Editing a nanobody against ribosomal protein uL24

The target is the bacterial large ribosomal subunit protein uL24.

Target sequence: MVKRIKVGDKVKVIAGNDSGQEGEVALIKGERAIVKGLGLLVRHRKKSGEEGSEGSKDEISRPIHVSNLMPIDSKGKATRVSVKTGKDGTKNRLSKKSGVTF

Starting nanobody, numbered sequentially rather than by an antibody scheme: DVQLVESGGGLVQPGGSLRLSCAASGRIDDIFTMGWFRQAPGKEREFVVAISEIGDTHDAVSLEGRFTISRDNAKNTVYLQINSLRPEDTAVYYCASSSWAFLRSSGGEGLYDYWGQGTLVTVSS

The predicted pose of the binder on its target:
Amino acid sequence: MVKRIKVGDKVKVIAGNDSGQEGEVALIKGERAIVKGLGLLVRHRKKSGEEGSEGSKDEISRPIHVSNLMPIDSKGKATRVSVKTGKDGTKNRLSKKSGVTF
Amino acid sequence: DVQLVESGGGLVQPGGSLRLSCAASGRIDDIFTMGWFRQAPGKEREFVVAISEIGDTHDAVSLEGRFTISRDNAKNTVYLQINSLRPEDTAVYYCASSSWAFLRSSGGEGLYDYWGQGTLVTVSS
């Protein structure tokens, strides 16, 4: 079966606080993906609030549910996909936006 | 829900080594980061080391690299290798898991969703 979202894909977020942002899928686990540069939360944990901040900087990412992601095809368009079967039985993603396989 | 069970604690001599294990069960697809904390008698629980699902690790700077985390995803288990043990390493060691993927952070306790009950490491003096 051809997966709609694969590791290494460029994707666009289509819902939630990160809507409109794009990134590369680094990992898929279950129905969630880690997208590089997305879901990012940067927080500073301060021990003293005066000058010379020595608190830690927390850079963390929330995994994004794959239903909130749309793959970006080889023409740079975020798209829905269908399955196209080639002559040798190979199944590819067909971009409904651009009509290309990718 | 996630369940975490630590094992491998015990009495060790200074300069020795010990390996702790933490087995995860339940909703393991919700686990993206696993980490170790410790709490010495009379002290606040402190961060030791964490590892992401993709293998990125971060450790507490003050521990001088003596603590190494590794992960066996086939067994849903993380390990903490503690080397060059010192009496001040005496503590209850806790395993914790998070649905956040830590990029450049140790993560505060509040970022961890599930905790084990702890395993005691005692380093004799």
């Amino acid at each position: 079966m051809v997966k709609r979202i694969k590791v290494g894909d460029k994707v666009k977020v289509i819902a939630g606080n990160d809507s409109g942002q794009e990134g590369e899928v680094a990992l898929i686990k279950g129905e969630r993906a880690i997208v590089k540069g997305l879901g990012l939360l940067v927080r500073h944990r301060k021990k003293s609030g005066e000058e010379g901040s020595e608190g830690s900087k927390d850079e963390i990412s929330r995994p994004i549910h794959v239903s909130n992601l749309m793959p970006i095809d080889s023409k740079g368009k975020a798209t829905r996909v269908s399955v196209k079967t080639g002559k040798d039985g190979t199944k590819n993603r067909l971009s409904k936006k651009s009509g290309v396989t990718f | 829900d996630v369940q975490l069970v630590e094992s491998g604690g015990g009495l060790v001599q200074p300069g020795g080594s010990l390996r702790l294990s933490c087995a995860a069960s339940g909703r393991i697809d919700d686990i993206f980061t696993m980490g170790w904390f410790r709490q010495a008698p009379g002290k606040e629980r402190e961060f030791v080391v964490a590892i992401s699902e993709i293998g990125d690790t971060h450790d507490a700077v003050s521990l001088e690299g003596r603590f190494t985390i590794s992960r066996d995803n086939a067994k849903n288990t993380v390990y903490l290798q503690i080397n060059s043990l010192r009496p001040e390493d005496t503590a209850v060691y806790y395993c914790a898991s998070s649905s956040w993927a830590f990029l450049r952070s140790s993560g505060g306790e509040g970022l961890y969703d599930y905790w084990g009950q702890g395993t005691l490491v005692t380093v004799s003096s």

Every structure and binding outcome here comes from computation, not measurement.

1. The first candidate makes the CDR1 edits I28Q and F32L. The binder's Ile28 hydrogen-bonds through its backbone to target Lys29, and its Phe32 rests against target Leu27, Lys29, Arg32, Ile34 and Pro63. The pair is predicted to diminish binding greatly. No reliable pose emerges; leucine may be too small to cover the ring's patch, though either edit could be responsible.

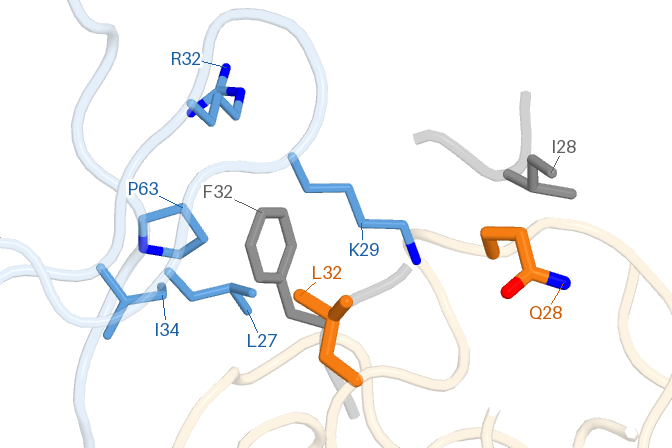
F32L and I28Q, with old side chains in gray, new ones in orange, and target Leu27, Lys29, Arg32, Ile34 and Pro63 in blue. In every panel, a dashed line is a polar contact in that particular model; the description keeps to bonds found in a majority of the models.

2. R104V replaces a CDR3 arginine that lies against target Glu59, pairing with its backbone and forming a salt bridge with its side chain. The candidate is predicted to bind more weakly. Its placement is uncertain, but valine has no charge to offer the glutamate, which is a plausible cause.

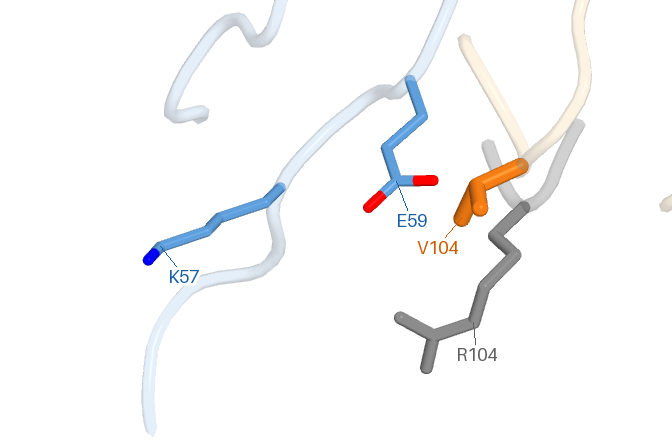
R104V with target Lys57 and Glu59.

3. R104H puts histidine in place of the same partner of target Glu59. This is expected to reduce affinity, and the starting design remains the running best. The pose is again unresolved. Shorter and mostly neutral, histidine probably cannot sustain the salt bridge.

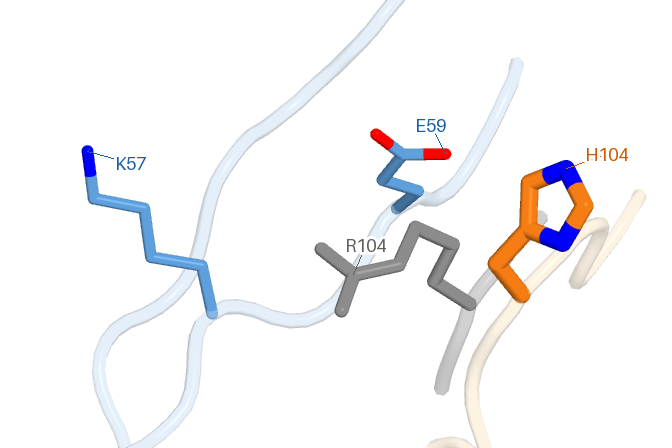
R104H with target Lys57 and Glu59.

4. D29T, F32Q and L103Y come together. In the binder, Asp29 grazes target Lys29 and Gly30, Phe32 covers the patch around target Leu27 and Ile34, and Leu103 pairs backbones with target Glu59. The result is a large predicted loss. There is no dependable pose; polar glutamine may suit the hydrophobic patch poorly, but the edits cannot be separated.

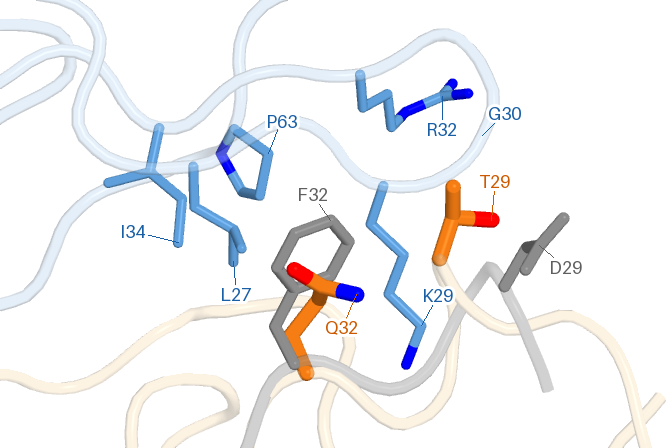
F32Q and D29T, laid onto the earlier design's pose, near target Leu27, Lys29, Gly30 and Ile34.

5. A101F enlarges a CDR3 alanine that touches target Ile34 and pairs backbones with target Ser61. It is predicted to boost binding greatly, and the candidate becomes the running best. Phe101 keeps both contacts, although binder Arg104 loses its backbone bond and packing with target Glu59. The ring likely buries more hydrophobic surface than a methyl group can.

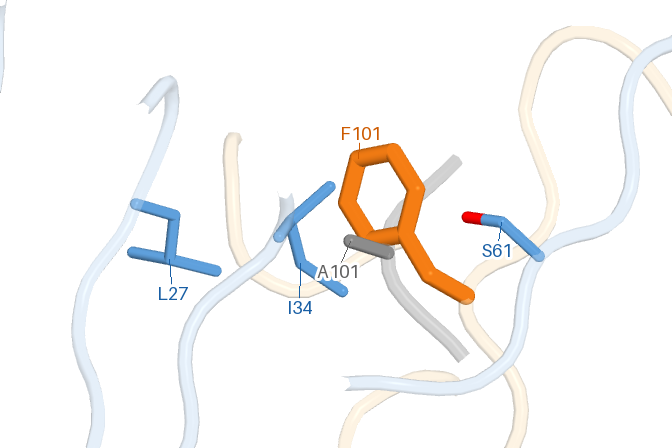
A101F with target Leu27, Ile34 and Ser61.

6. I28T and I54L alter two binder isoleucines, the first bonded through its backbone to target Lys29, the second reaching from CDR2 to target Leu27. The candidate is predicted to bind more tightly, and both edits carry forward. Both contacts persist. Binder Phe101 now lies against target Ser61 and binder Arg104 regains its backbone bond, while binder Trp100 and Ser105 lose some packing. A subtle reseating may explain the gain, which cannot be assigned to either edit.

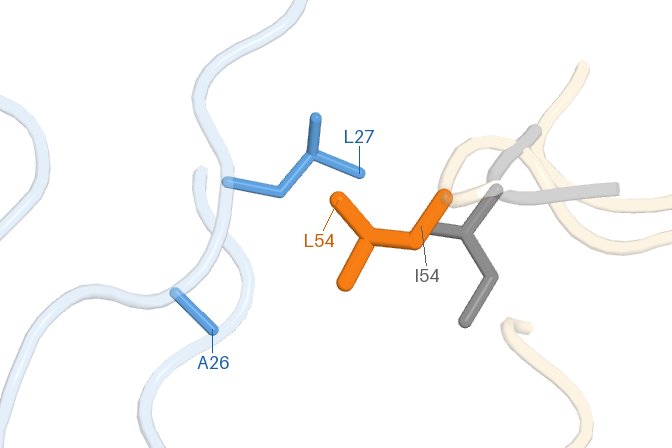
I54L with target Ala26 and Leu27.

7. The next candidate combines L54I, H58K and W100F. Binder Leu54 touches target Leu27, His58 in CDR2 has no lasting contact, and Trp100 in CDR3 lies against target Leu41, Ile60 and Arg62. Predicted binding is about the same, so the running best stands. The new isoleucine and phenylalanine keep those partners, and the lysine forms a salt bridge with target Glu54. Loss of binder Arg104's backbone bond to target Glu59 may offset any benefit.

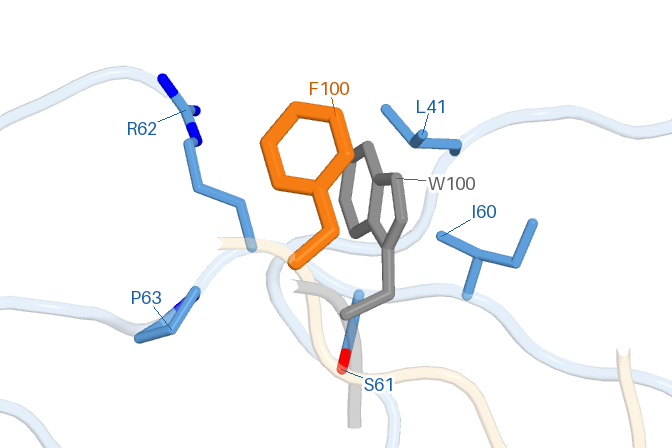
W100F with target Leu41, Ile60 and Arg62.

8. F32W, E53W and F101G span all three CDRs. Both binder phenylalanines contact target Leu27 and Ile34, while binder Glu53 forms a salt bridge with target Lys29. Together the edits are expected to reduce affinity sharply. The binder finds no convincing position. Crowding by the tryptophans, the missing charge and a gap left by glycine are all possible causes.

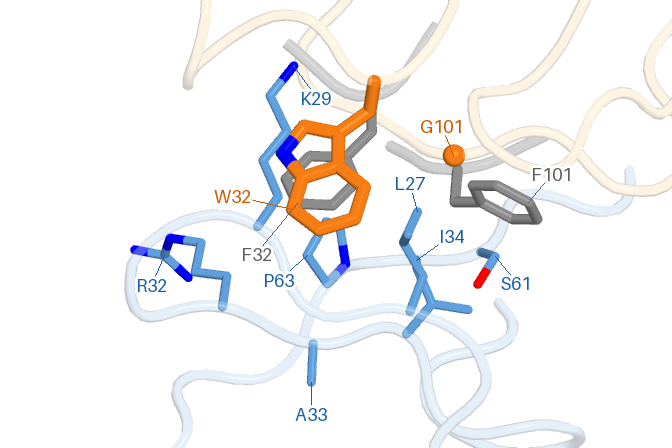
F32W and F101G with target Leu27, Lys29, Ile34 and Ser61.

9. W100G and S106A shorten two CDR3 side chains. Trp100 contacts target Leu41, Ile60 and Arg62, and Ser106 hydrogen-bonds to target Arg45, Lys57 and Asp58. Expected affinity hardly changes, and neither edit is kept. Both new residues make only glancing contact, but binder Leu103 settles against target Ile60 and binder Ser105 bonds to the backbone of target Lys57, perhaps compensating.

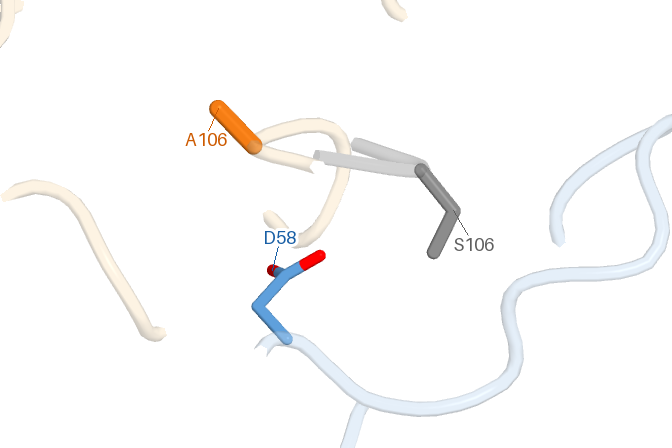
S106A beside target Asp58, with the old binder laid onto the new pose.

10. W100G is now paired with S105G, removing the ring beside target Ile60 and a hydroxyl bonded to target Asp58. The candidate is predicted to bind about as tightly as the running best, which stays. The glycines only skim the target, and binder Ser106 loses some contacts. Binder Leu103 again meets target Ile60, suggesting that it can partly stand in for the tryptophan.

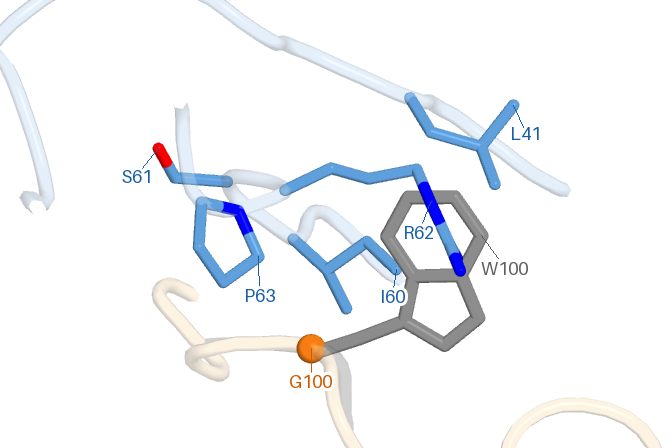
W100G with target Leu41, Ile60, Ser61 and Arg62.

11. F32V and S106M change the CDR1 ring over target Leu27 and Ile34 and the CDR3 serine bonded to target Arg45, Lys57 and Asp58. A large predicted loss follows. Methionine retains the backbone bonds to target Arg45 and Asp58, whereas valine reaches only target Lys29. Since losing the serine hydroxyl is tolerated in candidate 9, the uncovered hydrophobic patch is the likelier cause.

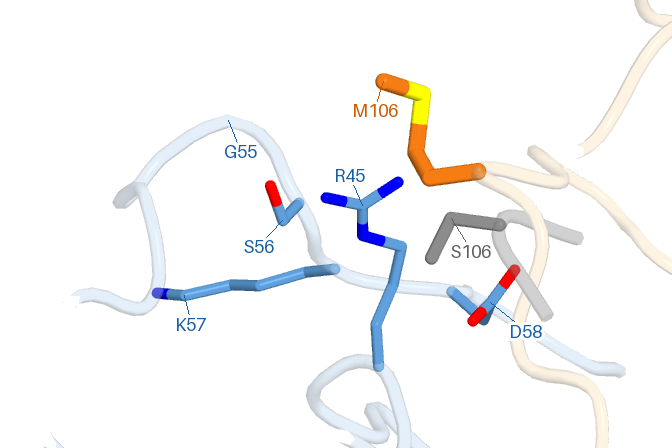
S106M with target Arg45, Ser56, Lys57 and Asp58.

12. I31Q, F32M and S99Y are tried together. Binder Ile31 bonds through its backbone to target Lys29, neighboring Phe32 covers its usual patch, and Ser99 in CDR3 brushes target Pro63. The candidate is predicted to bind far more weakly. Without a trustworthy pose, the reasons are tentative: flexible methionine may replace a flat ring poorly, or tyrosine may crowd the interface.

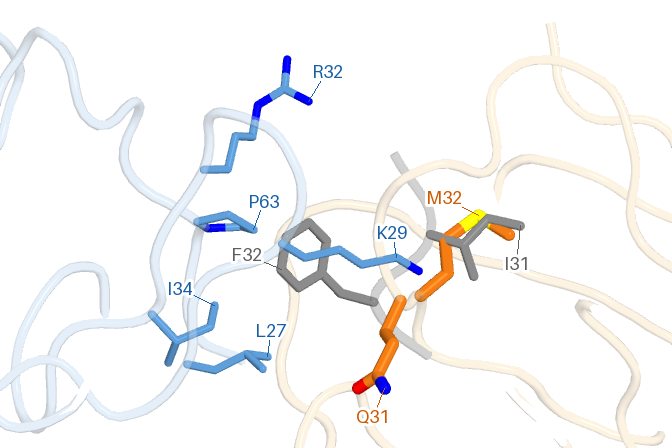
F32M and I31Q, laid onto the earlier design's pose, near target Leu27, Lys29, Ile34 and Pro63.

13. This candidate carries T33S, W100G and G108N. Thr33 in CDR1 has no steady partner; in CDR3, Trp100 contacts target Leu41, Ile60 and Arg62, and the Gly108 backbone bonds to target Asp58. The set is expected to enhance affinity and gives the new running best. Binder Ser33 still has no steady partner, Asn108 keeps the bond, and Leu103 meets target Ile60 as Gly100 gives up most contact. These contacts do not explain the gain, though the neutral candidates containing W100G hint that the other edits contribute.

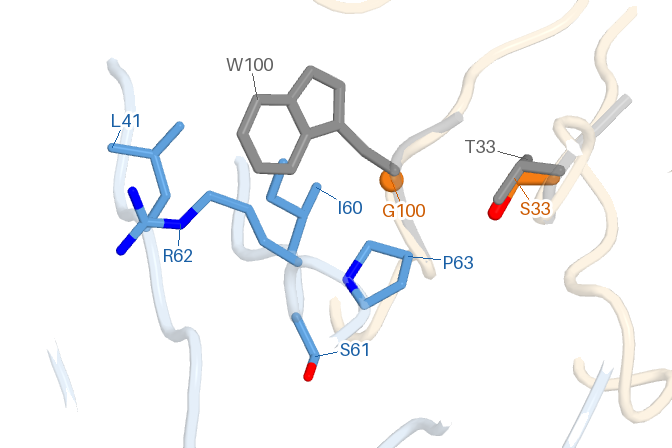
W100G and T33S with target Leu41, Ile60, Ser61 and Arg62.

14. D30E, S106P and G107L come next. Asp30 in CDR1 forms a salt bridge with target Arg32; in CDR3, Ser106 bonds to target Arg45 and Asp58, which Gly107 only grazes. The edits are predicted to diminish binding. Glu30 loses the bridge and Pro106 the hydrogen bonds, although the Leu107 backbone gains one to target Asp58. Proline lacks both a hydroxyl and an amide hydrogen, and the longer glutamate may misplace its charge.

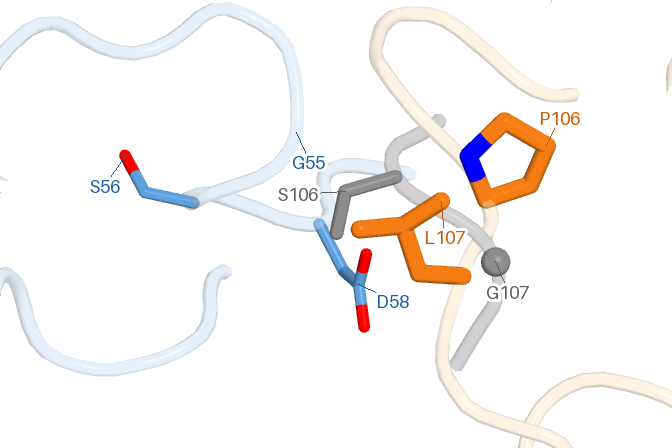
S106P and G107L near target Gly55, Ser56 and Asp58, with the old binder laid onto the new pose.

15. E53N and R104H replace two charged binder residues. Glu53 touches target Leu27 and forms a salt bridge with target Lys29, while Arg104 lies along target Glu59, backbone bonded to backbone. The predicted loss is large. Asn53 retains only target Leu27, and His104 keeps the backbone bond but leans on target Lys57. Both edits may contribute, since the bridge is gone and R104H alone is unfavorable in candidate 3.

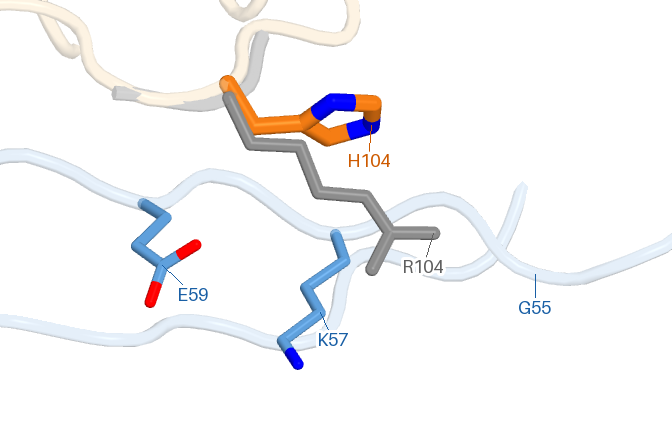
R104H with target Gly55, Lys57 and Glu59.

16. S99T adds a methyl group to the CDR3 serine that brushes target Pro63. Predicted binding is essentially unchanged, and the edit is not kept. Threonine makes the same faint contact, probably too peripheral for so small a change to matter.

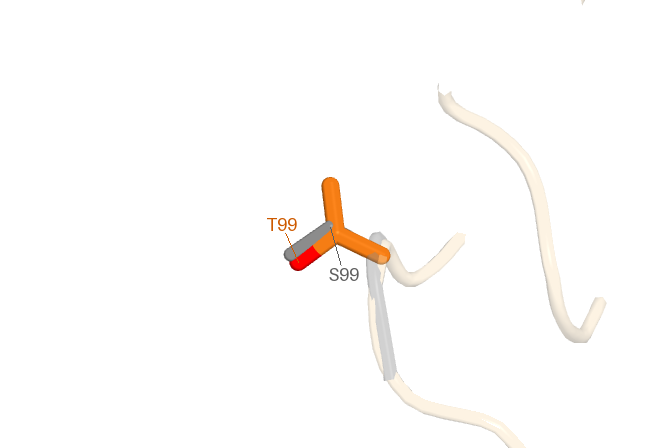
S99T, with no target residue close enough to be drawn.

17. I31L and R104M alter binder residues whose backbones bond to target Lys29 and Glu59, respectively. The pair is expected to reduce affinity greatly. No clear pose is obtained. Methionine lacks arginine's attraction to the glutamate, and leucine might reshape CDR1, but their shares are unknown.

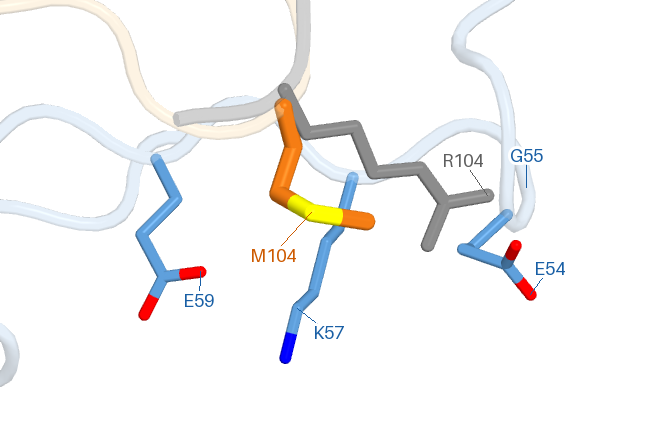
R104M with target Glu54, Gly55, Lys57 and Glu59.

18. F101R puts arginine in place of the CDR3 ring that rests on target Leu27, Ile34 and Ser61. The candidate is predicted to bind much more weakly. Arginine keeps the contact with target Ile34 and the backbone bond to target Ser61, but loses the remaining packing. A charged, flexible side chain likely suits this hydrophobic surface poorly.

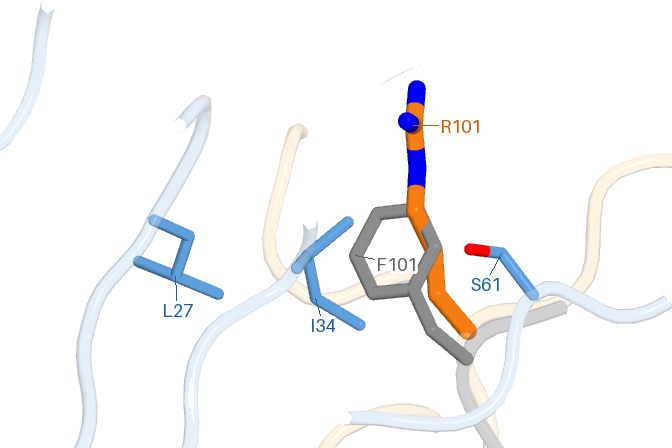
F101R with target Leu27, Ile34 and Ser61.

The overall best is candidate 13, which carries I28T, T33S, I54L, W100G, A101F and G108N. It has a confidently modelled interface and is predicted to bind far more tightly than the starting design.

Final sequence: DVQLVESGGGLVQPGGSLRLSCAASGRTDDIFSMGWFRQAPGKEREFVVAISELGDTHDAVSLEGRFTISRDNAKNTVYLQINSLRPEDTAVYYCASSSGFFLRSSGNEGLYDYWGQGTLVTVSS

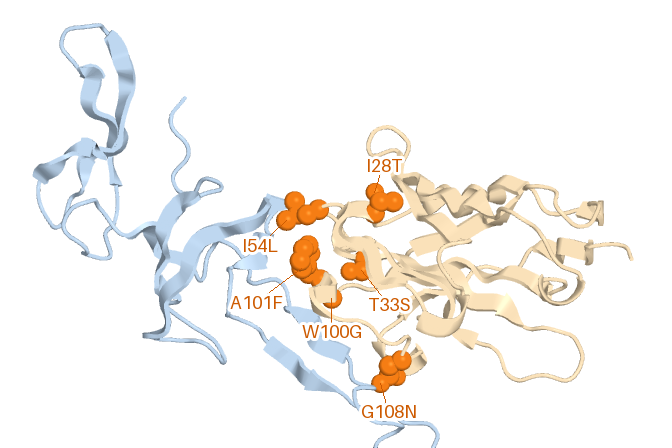
The final complex, with the target pale blue, the binder pale orange, and side chains that differ from the start as orange spheres.

The predictions favor phenylalanine at binder positions 32 and 101, covering the hydrophobic patch around target Leu27 and Ile34. The evidence is direct at 101, where phenylalanine far outperforms alanine and arginine. At 32 it is indirect: every replacement accompanies a large predicted loss, but always alongside other edits.

They also favor a CDR3 whose backbone pairs with target Glu59 and Ser61 through binder positions 101, 103 and 104, with complementary charges nearby. Binder Arg104 beside target Glu59 is preferred to valine or histidine. Combined edits suggest keeping binder Glu53 opposite target Lys29 and, more tentatively, binder Asp30 opposite target Arg32. Binder position 100 needs no large side chain, and 99, 105 and 106 tolerate the small replacements threonine, glycine and alanine, respectively. The changes to avoid, on these predictions, are shrinking either phenylalanine or making it polar, neutralizing the paired charges, and possibly placing proline where CDR3 hydrogen-bonds to target Asp58.